Mutating a Minibinder Against a YbaY Family Lipoprotein

The target was a YbaY family lipoprotein, or possibly one domain of it, from an unclassified Isoptericola.

Target sequence: MRVHARVFAADGAVPTPGASVTVRVLDVSRADASSVRLAETSRDVDAVDGPDGGVVVDLDLTAPDPRADCAVAAHVDVDGSGDVTPGDLVTVQHVGLDLGADEQTLDVPVRRVAG

Starting binder sequence: GSGSYYKFYLVPKKEDGTVDDPDANAVPSNDIKKFIKYMKKIYGPKITDEVALALAESLEKDGYVFVFVKVN

Folding the sequences together gives this model.
């Protein structure tokens, strides 16, 4: 399964060139367990990424169990810490995965961490 | 321990204080504890309770209502 995650700022903020964008695909089916990471890919935001198109991150993963619940989430790491810190952008809503698709494009909104 | 997973949605609050319900089966709740639990499930050790709380407070200040849909 191939996923094209279009990461964009929900409040209209432009992603900072030089920041790192990480996209995760998670199996969230088990309510009392930690999520299972199915895929994770990072890339840098470069000067050619446009505010209209967002930042596209491509992921490959083994097709999940069709009965699973999956989520897609993004983190824009502005300070290079690797953790979610003030000034970063993160997905703050559920973004679902179409388990029946060989290839899909998803809009993955992010919002700035206040602080 | 046991618990429930909730799919989380943001719904903008109208100027008159009402919310257009995007899912007739959804129950609106500004339950910050559920929001923090959701964020920690998605980001794991990368996010602290303090950062998740700051996000929740910022979203409520921006006029959003948290909507949770129970999975299973």
């Amino acid at each position: 399964m191939r996923v094209h995650a279009r990461v964009f700022a929900a409040d209209g903020a432009v992603p900072t060139p030089g920041a790192s964008v990480t996209v995760r695909v998670l199996d969230v089916s088990r309510a009392d367990a930690s999520s299972v990471r199915l895929a994770e890919t990072s890339r840098d935001v470069d000067a050619v990424d446009g505010p209209d198109g967002g930042v596209v991150v491509d992921l490959d993963l083994t097709a999940p169990d069709p009965r699973a619940d999956c989520a897609v989430a993004a983190h824009v790491d502005v300070d290079g810490s690797g953790d979610v810190t003030p000034g970063d952008l993160v997905t703050v809503q559920h973004v679902g995965l179409d388990l029946g698709a060989d290839e899909q494009t998803l809009d993955v909104p992010v919002r700035r961490v206040a602080g | 321990g046991s618990g429930s997973y909730y799919k989380f949605y943001l719904v903008p609050k109208k100027e008159d204080g009402t919310v257009d319900d995007p899912d007739a089966n959804a129950v609106p709740s500004n339950d910050i504890k559920k929001f923090i639990k959701y964020m920690k499930k998605i980001y794991g050790p990368k996010i602290t309770d303090e950062v998740a709380l700051a996000l929740a407070e910022s979203l409520e200040k921006d006029g959003y209502v948290f909507v949770f849909v129970k999975v299973n």

All structures and changes in binding described here were predicted by computer, and none was measured in the laboratory.

1. Y5K/I47Y/L59R changed the binder's loop residues Tyr5 and Ile47 and helix 2 residue Leu59, which lay against target Val28, Val84 and Val92, respectively. The variant ranked far worse, so the starting sequence remained the working design. No reliable binding arrangement emerged. Placing charges beside nonpolar valines may have been costly, but no single mutation could be blamed.

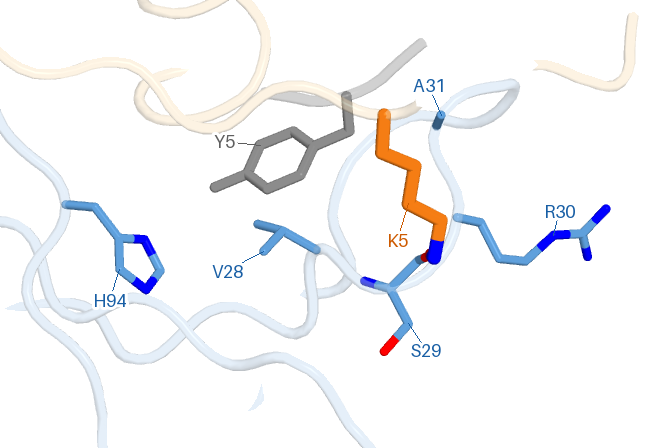
Y5K is shown near target Val28, Ala31 and His94, with the old side chain gray, the new one orange and target residues blue. Dashes in these pictures mark polar contacts in a single prediction; the discussion ignores those that don't recur across predictions.

2. K46Y replaced a binder loop lysine whose backbone hydrogen-bonded to that of target Val84. Predicted binding hardly changed, and the mutation was dropped. The tyrosine kept this bond, which needs no particular side chain, and leaned on target Arg24. Binder Ile42 lost its hydrogen bond to that arginine, perhaps offsetting the new contact.

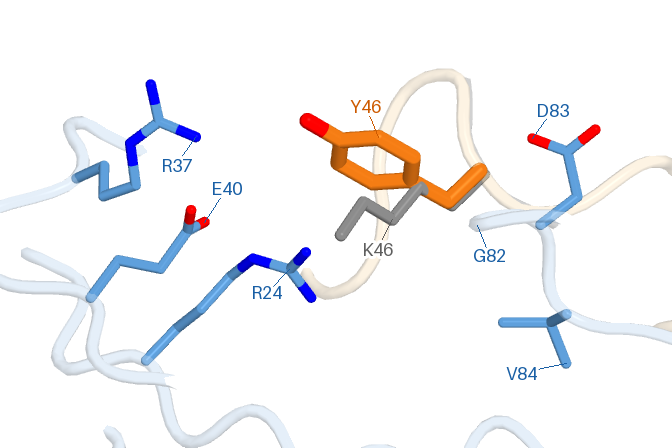
K46Y is shown with target Arg24, Arg37 and Val84.

3. I42L/K46Y/L55I combined the same loop mutation with two in the helices. In helix 1, binder Ile42 had touched target Leu26 and hydrogen-bonded to Arg24; in helix 2, Leu55 had touched target Val92 and Val113. The variant ranked about the same and was set aside. Leu42 met target Ala73 instead, while Ile55 kept both valines, suggesting that these sites tolerated similarly sized nonpolar residues.

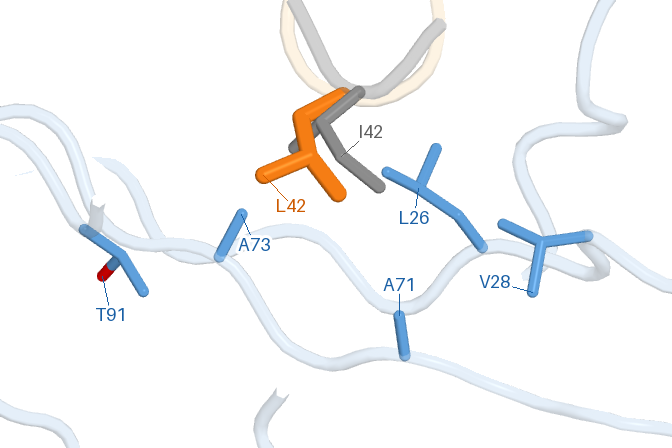
I42L is shown with target Leu26, Ala73 and Thr91.

4. S4A/I42V/L55R altered a loop serine that grazed target Ala31, the isoleucine beside target Leu26 and the leucine on target Val92 and Val113. The mutations were predicted to impair binding severely and were discarded. The binder could not be placed with confidence. A charged arginine facing two valines was a plausible cause, although it was not tested alone.

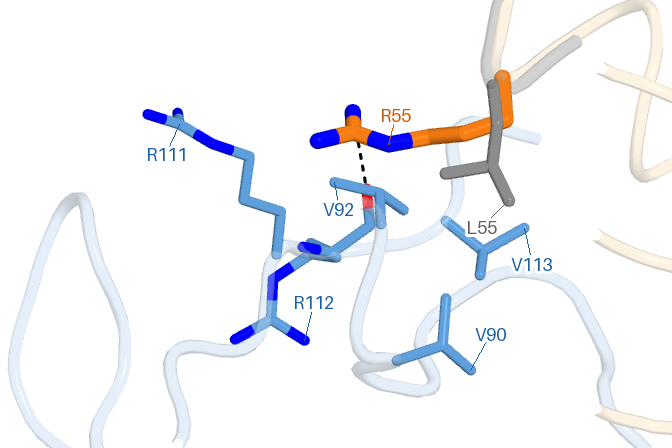
L55R is shown with target Val90, Val92 and Val113.

5. G3Y/K41T/L59F changed a loop glycine near target Ala31, the leucine on target Val92, and Lys41 of helix 1, which touched target Val28 and hydrogen-bonded to the Arg30 and Ala33 backbones. The modelled interaction was about as strong as before, and the working design stood. Thr41 lost those contacts, while Tyr3 rested on target Ala31 and Phe59 added target Arg111. Gains and losses may have cancelled.

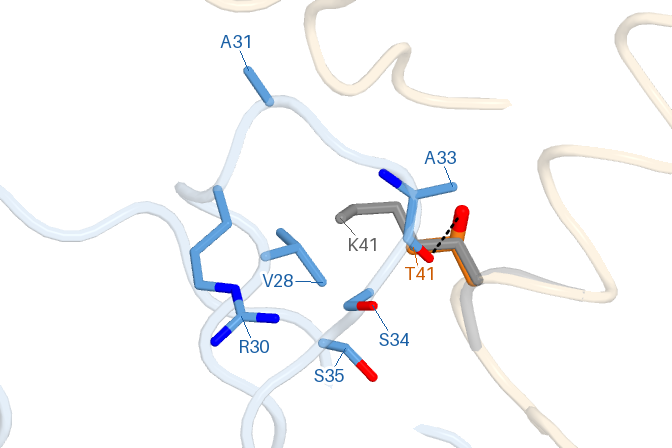
K41T is shown with target Val28, Arg30, Ala33 and Ser35.

6. Y43W replaced a helix 1 tyrosine that sat among target Ala74, Val84 and Val90 and hydrogen-bonded to the Ala74 and Thr91 backbones. It made little difference in silico and was not kept. Tryptophan spread across target Arg24, Ala73, Ala74, His75 and Val90 but formed neither bond, so its broader surface probably only made up for lost polar contacts.

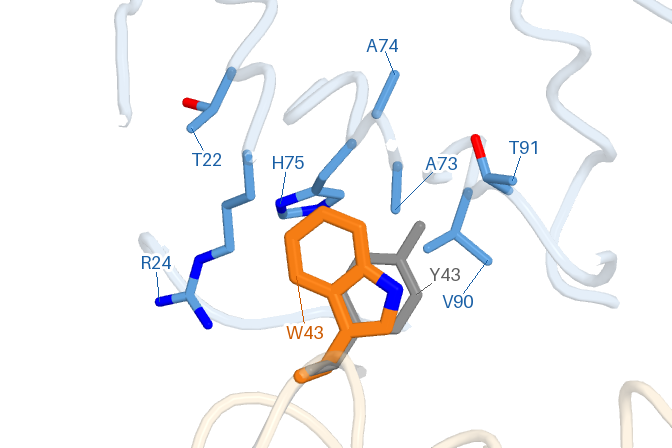
Y43W is shown with target Arg24, Ala74, His75 and Val90.

7. K7R/F8V/Y43H changed that tyrosine and two strand 1 residues: Lys7, beside target His94, and Phe8, which covered target Val92 and Gln93 and paired with the His94 backbone. The variant ranked better and became the working design. Arg7 formed a salt bridge with target Asp69, Val8 kept the backbone pairing, and His43 retained the bond to target Thr91. The charge pair may have helped, as may a closer fit around smaller side chains, since binder Ile42 now reached target Ala73 and Thr91. The contributions could not be separated.

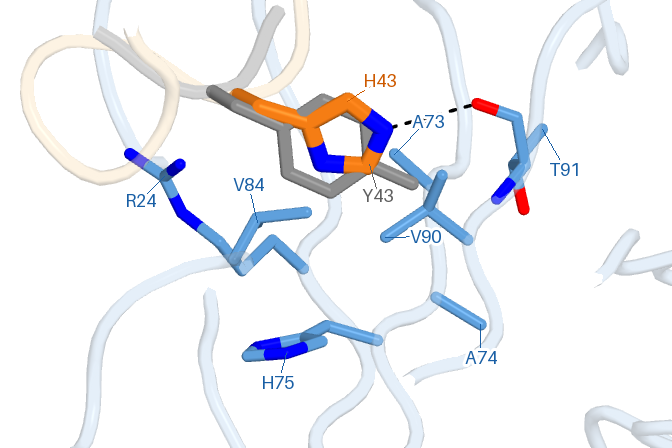
Y43H is shown with target Arg24, Val90 and Thr91.

8. L10M/L59K replaced Leu10 of strand 1, which touched target Gln93 and Arg111, and Leu59, on target Val92. The modelled interaction became far weaker, with no dependable placement of the binder, and the pair was rejected. As in step 1, position 59 had received a positive charge, which probably suited neither target Val92 nor nearby Arg111. An effect of Met10 could not be excluded.

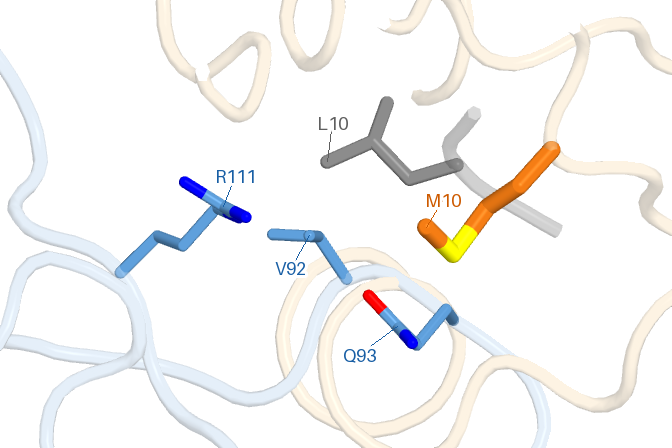
L10M is overlaid on the earlier design's pose, with target Val92, Gln93 and Arg111.

9. M39V/L55I changed Met39 of helix 1, which touched target Val92, and Leu55, which touched target Val92 and Val113. The ranking was essentially unchanged, and neither mutation was retained. Both replacements kept these contacts, suggesting again that the patch accepted several aliphatic shapes.

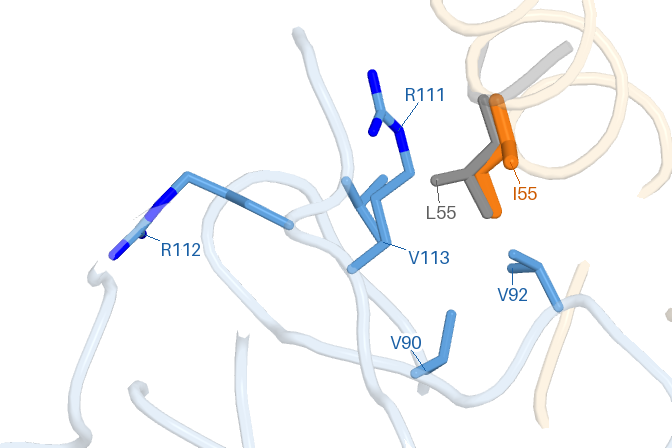
L55I is shown with target Val90, Val92 and Val113.

10. I47E/L55W mutated the same leucine and the loop isoleucine resting on target Val84. This variant underperformed in silico and was dropped. Trp55 reached target Val84, Val90, Val92 and Val113 and hydrogen-bonded to the Arg112 backbone, but Glu47 scarcely met target Val84. Either the loss of nonpolar cover at 47 or crowding by tryptophan could have outweighed the added contacts.

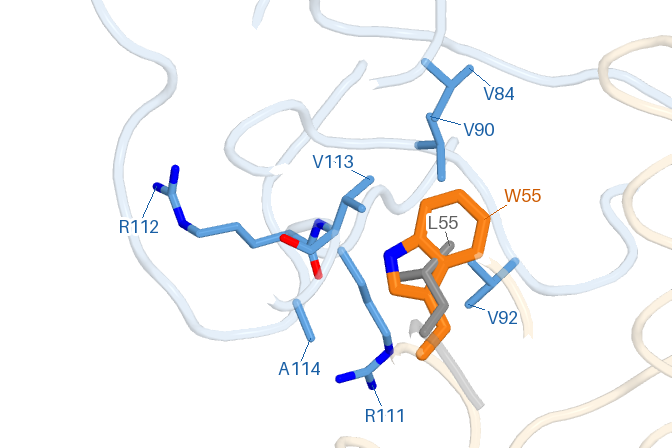
L55W is shown with target Val84, Val92, Arg112 and Val113.

11. Y5H replaced the loop tyrosine lying against target Val28 and Ala31. This single mutation was predicted to strengthen binding and was carried forward. Histidine kept both neighbors, added target Ser29 and Asp69, and hydrogen-bonded to Asp69 and the Val28 backbone. Its compact ring, with two nitrogens available for hydrogen bonding, probably matched these polar groups better.

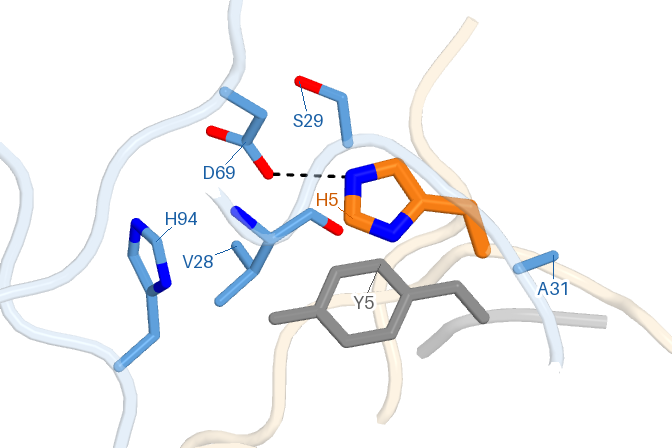
Y5H is shown with target Val28, Ser29, Ala31 and Asp69.

12. H5Y/I42L/H43L changed that histidine, together with Ile42, on target Leu26, Ala73 and Thr91, and His43, which touched target Val90 and bonded to Thr91. The variant ranked worse, leaving the working design in place. Tyr5 lacked the histidine's hydrogen bonds, Leu42 lost target Leu26, and Leu43 lost the bond to target Thr91. Undoing step 11 probably explained at least part of the decline.

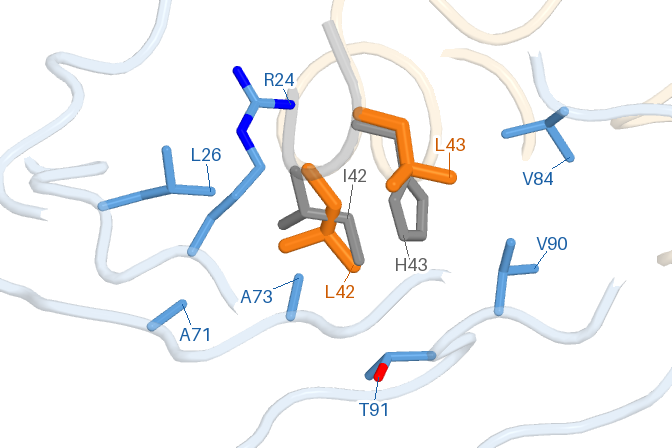
I42L/H43L is shown with target Leu26, Ala73, Val90 and Thr91.

13. L10V/K46Y changed Leu10, by now against target Val92, and Lys46, which hydrogen-bonded to target His75 and the Val84 backbone. The pair outperformed the working design in silico and was adopted. Val10 kept target Val92 and added contact and a backbone hydrogen bond with Gln93. Tyr46 kept the backbone pairing, lay against target Arg24 and hydrogen-bonded to Arg37. The neutral result for K46Y in step 2 hinted at a role for Val10, but the surrounding sequence had since changed.

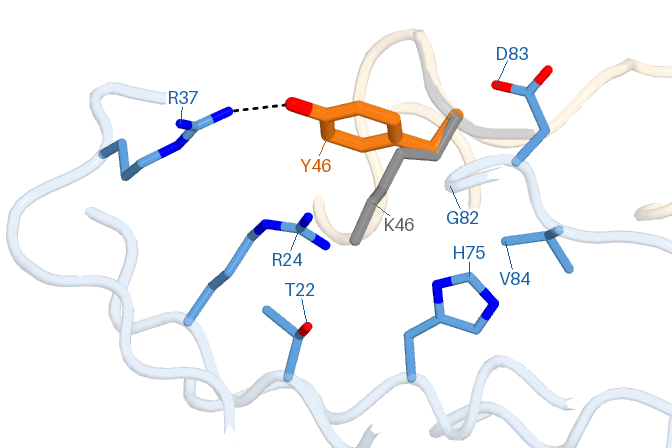
K46Y is shown with target Arg24, Arg37, His75 and Val84.

14. Y38F/V51I altered Tyr38 of helix 1, which touched and hydrogen-bonded to target His94, and Val51 of helix 2, beside target Val113. Predicted binding stayed level, and the pair was not kept. Phe38 touched target Gln93 and His94 without the hydrogen bond, while Ile51 extended to target Val84 and Pro86. The extra nonpolar contact brought no evident benefit here.

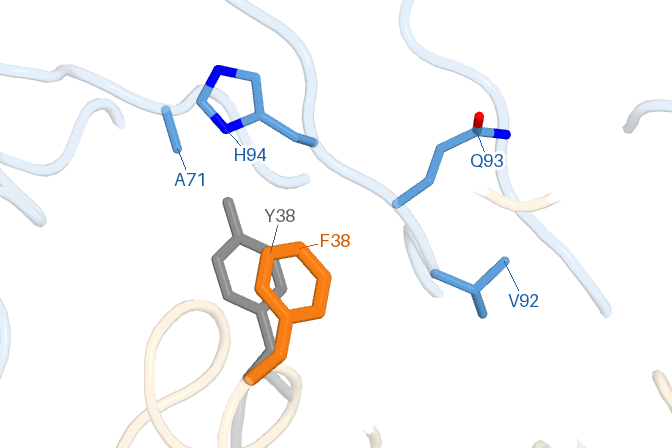
Y38F is shown with target Val92, Gln93 and His94.

15. H5V/F35M/H43R replaced His5, bonded to target Val28 and Asp69; Phe35 of helix 1, on target Val92; and His43, bonded to target Thr91. Binding was predicted to weaken greatly, and the variant was discarded. Met35 preserved its contact, but Val5 touched only target Ala31. Arg43 bonded to the target Ala74 backbone while bringing its charge close to Arg24. Repulsion and the loss of the histidines' bonds were both likely contributors.

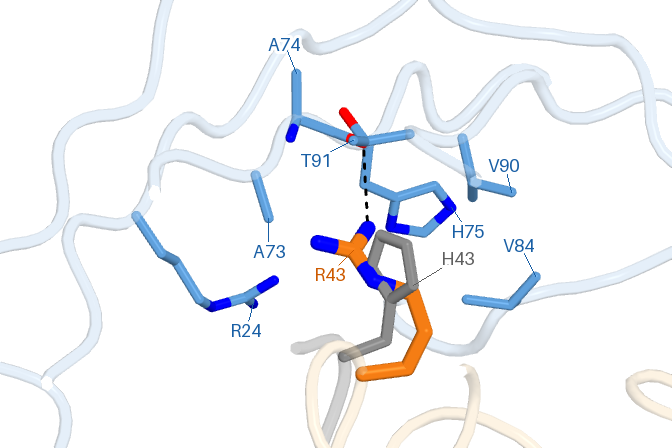
H43R is shown with target Arg24, Ala74, Val90 and Thr91.

16. Y38F, now alone, removed the hydroxyl from the tyrosine bonded to target His94. The variant ranked about the same, and tyrosine stayed. Phenylalanine again lay against target Gln93 and His94, suggesting that the hydroxyl was dispensable as long as the ring remained.

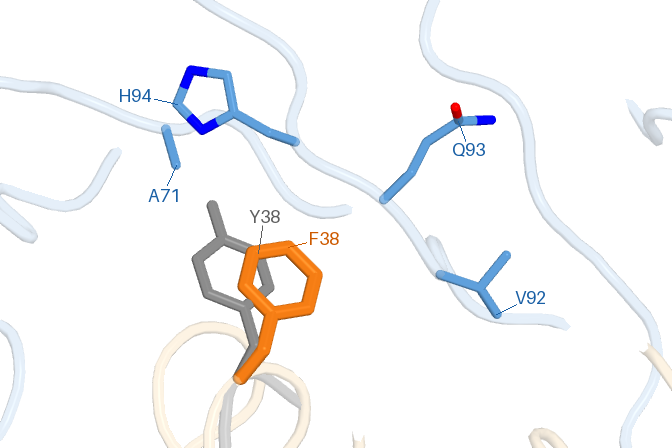
Y38F is shown with target Ala71, Gln93 and His94.

17. K41E/V51H changed the lysine bonded to the target Arg30 and Ala33 backbones and the valine beside target Val113. The modelled interaction got weaker, and both mutations were dropped. Glu41 lost those bonds, as expected of a carboxylate that cannot donate to backbone carbonyls. His51 touched target Pro86 and Val113 and bonded to the Val84 backbone. Since Thr41 had lost the same bonds without a net penalty in step 5, the negative charge at 41 or the polarity at 51 may have mattered more.

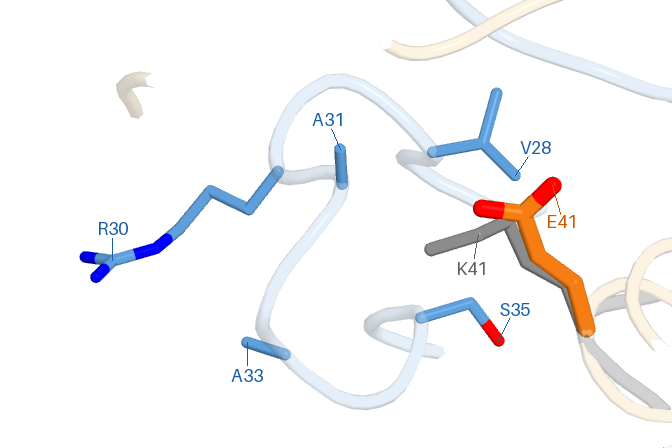
K41E is shown with target Val28, Arg30, Ala33 and Ser35.

18. D21L/V51I changed a loop aspartate with no consistent target contact and, again, the valine beside target Val113. The pair was predicted to improve binding and entered the working design. Ile51 spanned target Val84, Pro86 and Val113, plausibly filling that nonpolar patch, while Leu21 found no lasting partner. However, the same Ile51 contacts had brought no gain in step 14, so contacts alone did not explain the result.

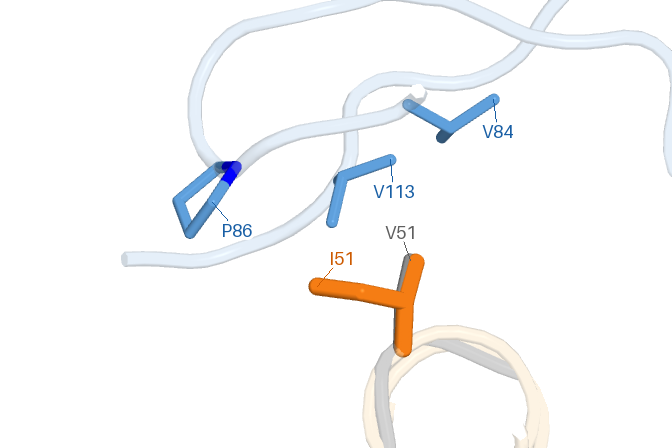
V51I is shown with target Val84, Pro86 and Val113.

The best design came from step 18. It carried Y5H/K7R/F8V/L10V/D21L/Y43H/K46Y/V51I, ranked far better than the start and had a confidently predicted interface.

Final binder sequence: GSGSHYRVYVVPKKEDGTVDLPDANAVPSNDIKKFIKYMKKIHGPYITDEIALALAESLEKDGYVFVFVKVN

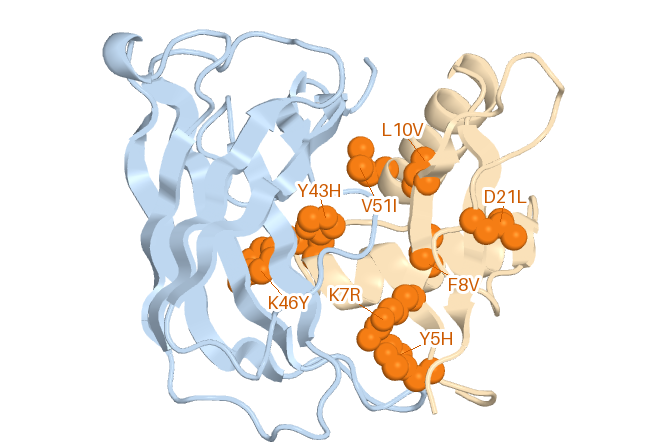
The whole final complex is shown with the target pale blue, the binder pale orange and the side chains that differ from the start as orange spheres.

The predictions favored nonpolar cover for the target's valines. Binder Val10, Phe35, Met39, Leu55 and Leu59 surrounded target Val92, while binder Ile47 and Ile51 covered target Val84. Conservative exchanges at binder positions 39 and 55 were tolerated. Backbone hydrogen bonds from binder positions 8 and 46 to target His94 and Val84 survived changes of side chain, and either tyrosine or phenylalanine served at binder position 38.

Around this core, the favored designs had well-matched polar groups: His5 and Arg7 facing target Asp69, His43 bonded to the target Thr91 backbone, and Lys41 reaching the target backbone at Arg30 and Ala33. His5 had the clearest support, having been tested alone. On the less direct evidence of combined mutations, the predictions argued against positive charge at binder positions 43, 55 and 59, and negative charge at 41 and 47. Larger side chains that merely added contacts offered no dependable gain.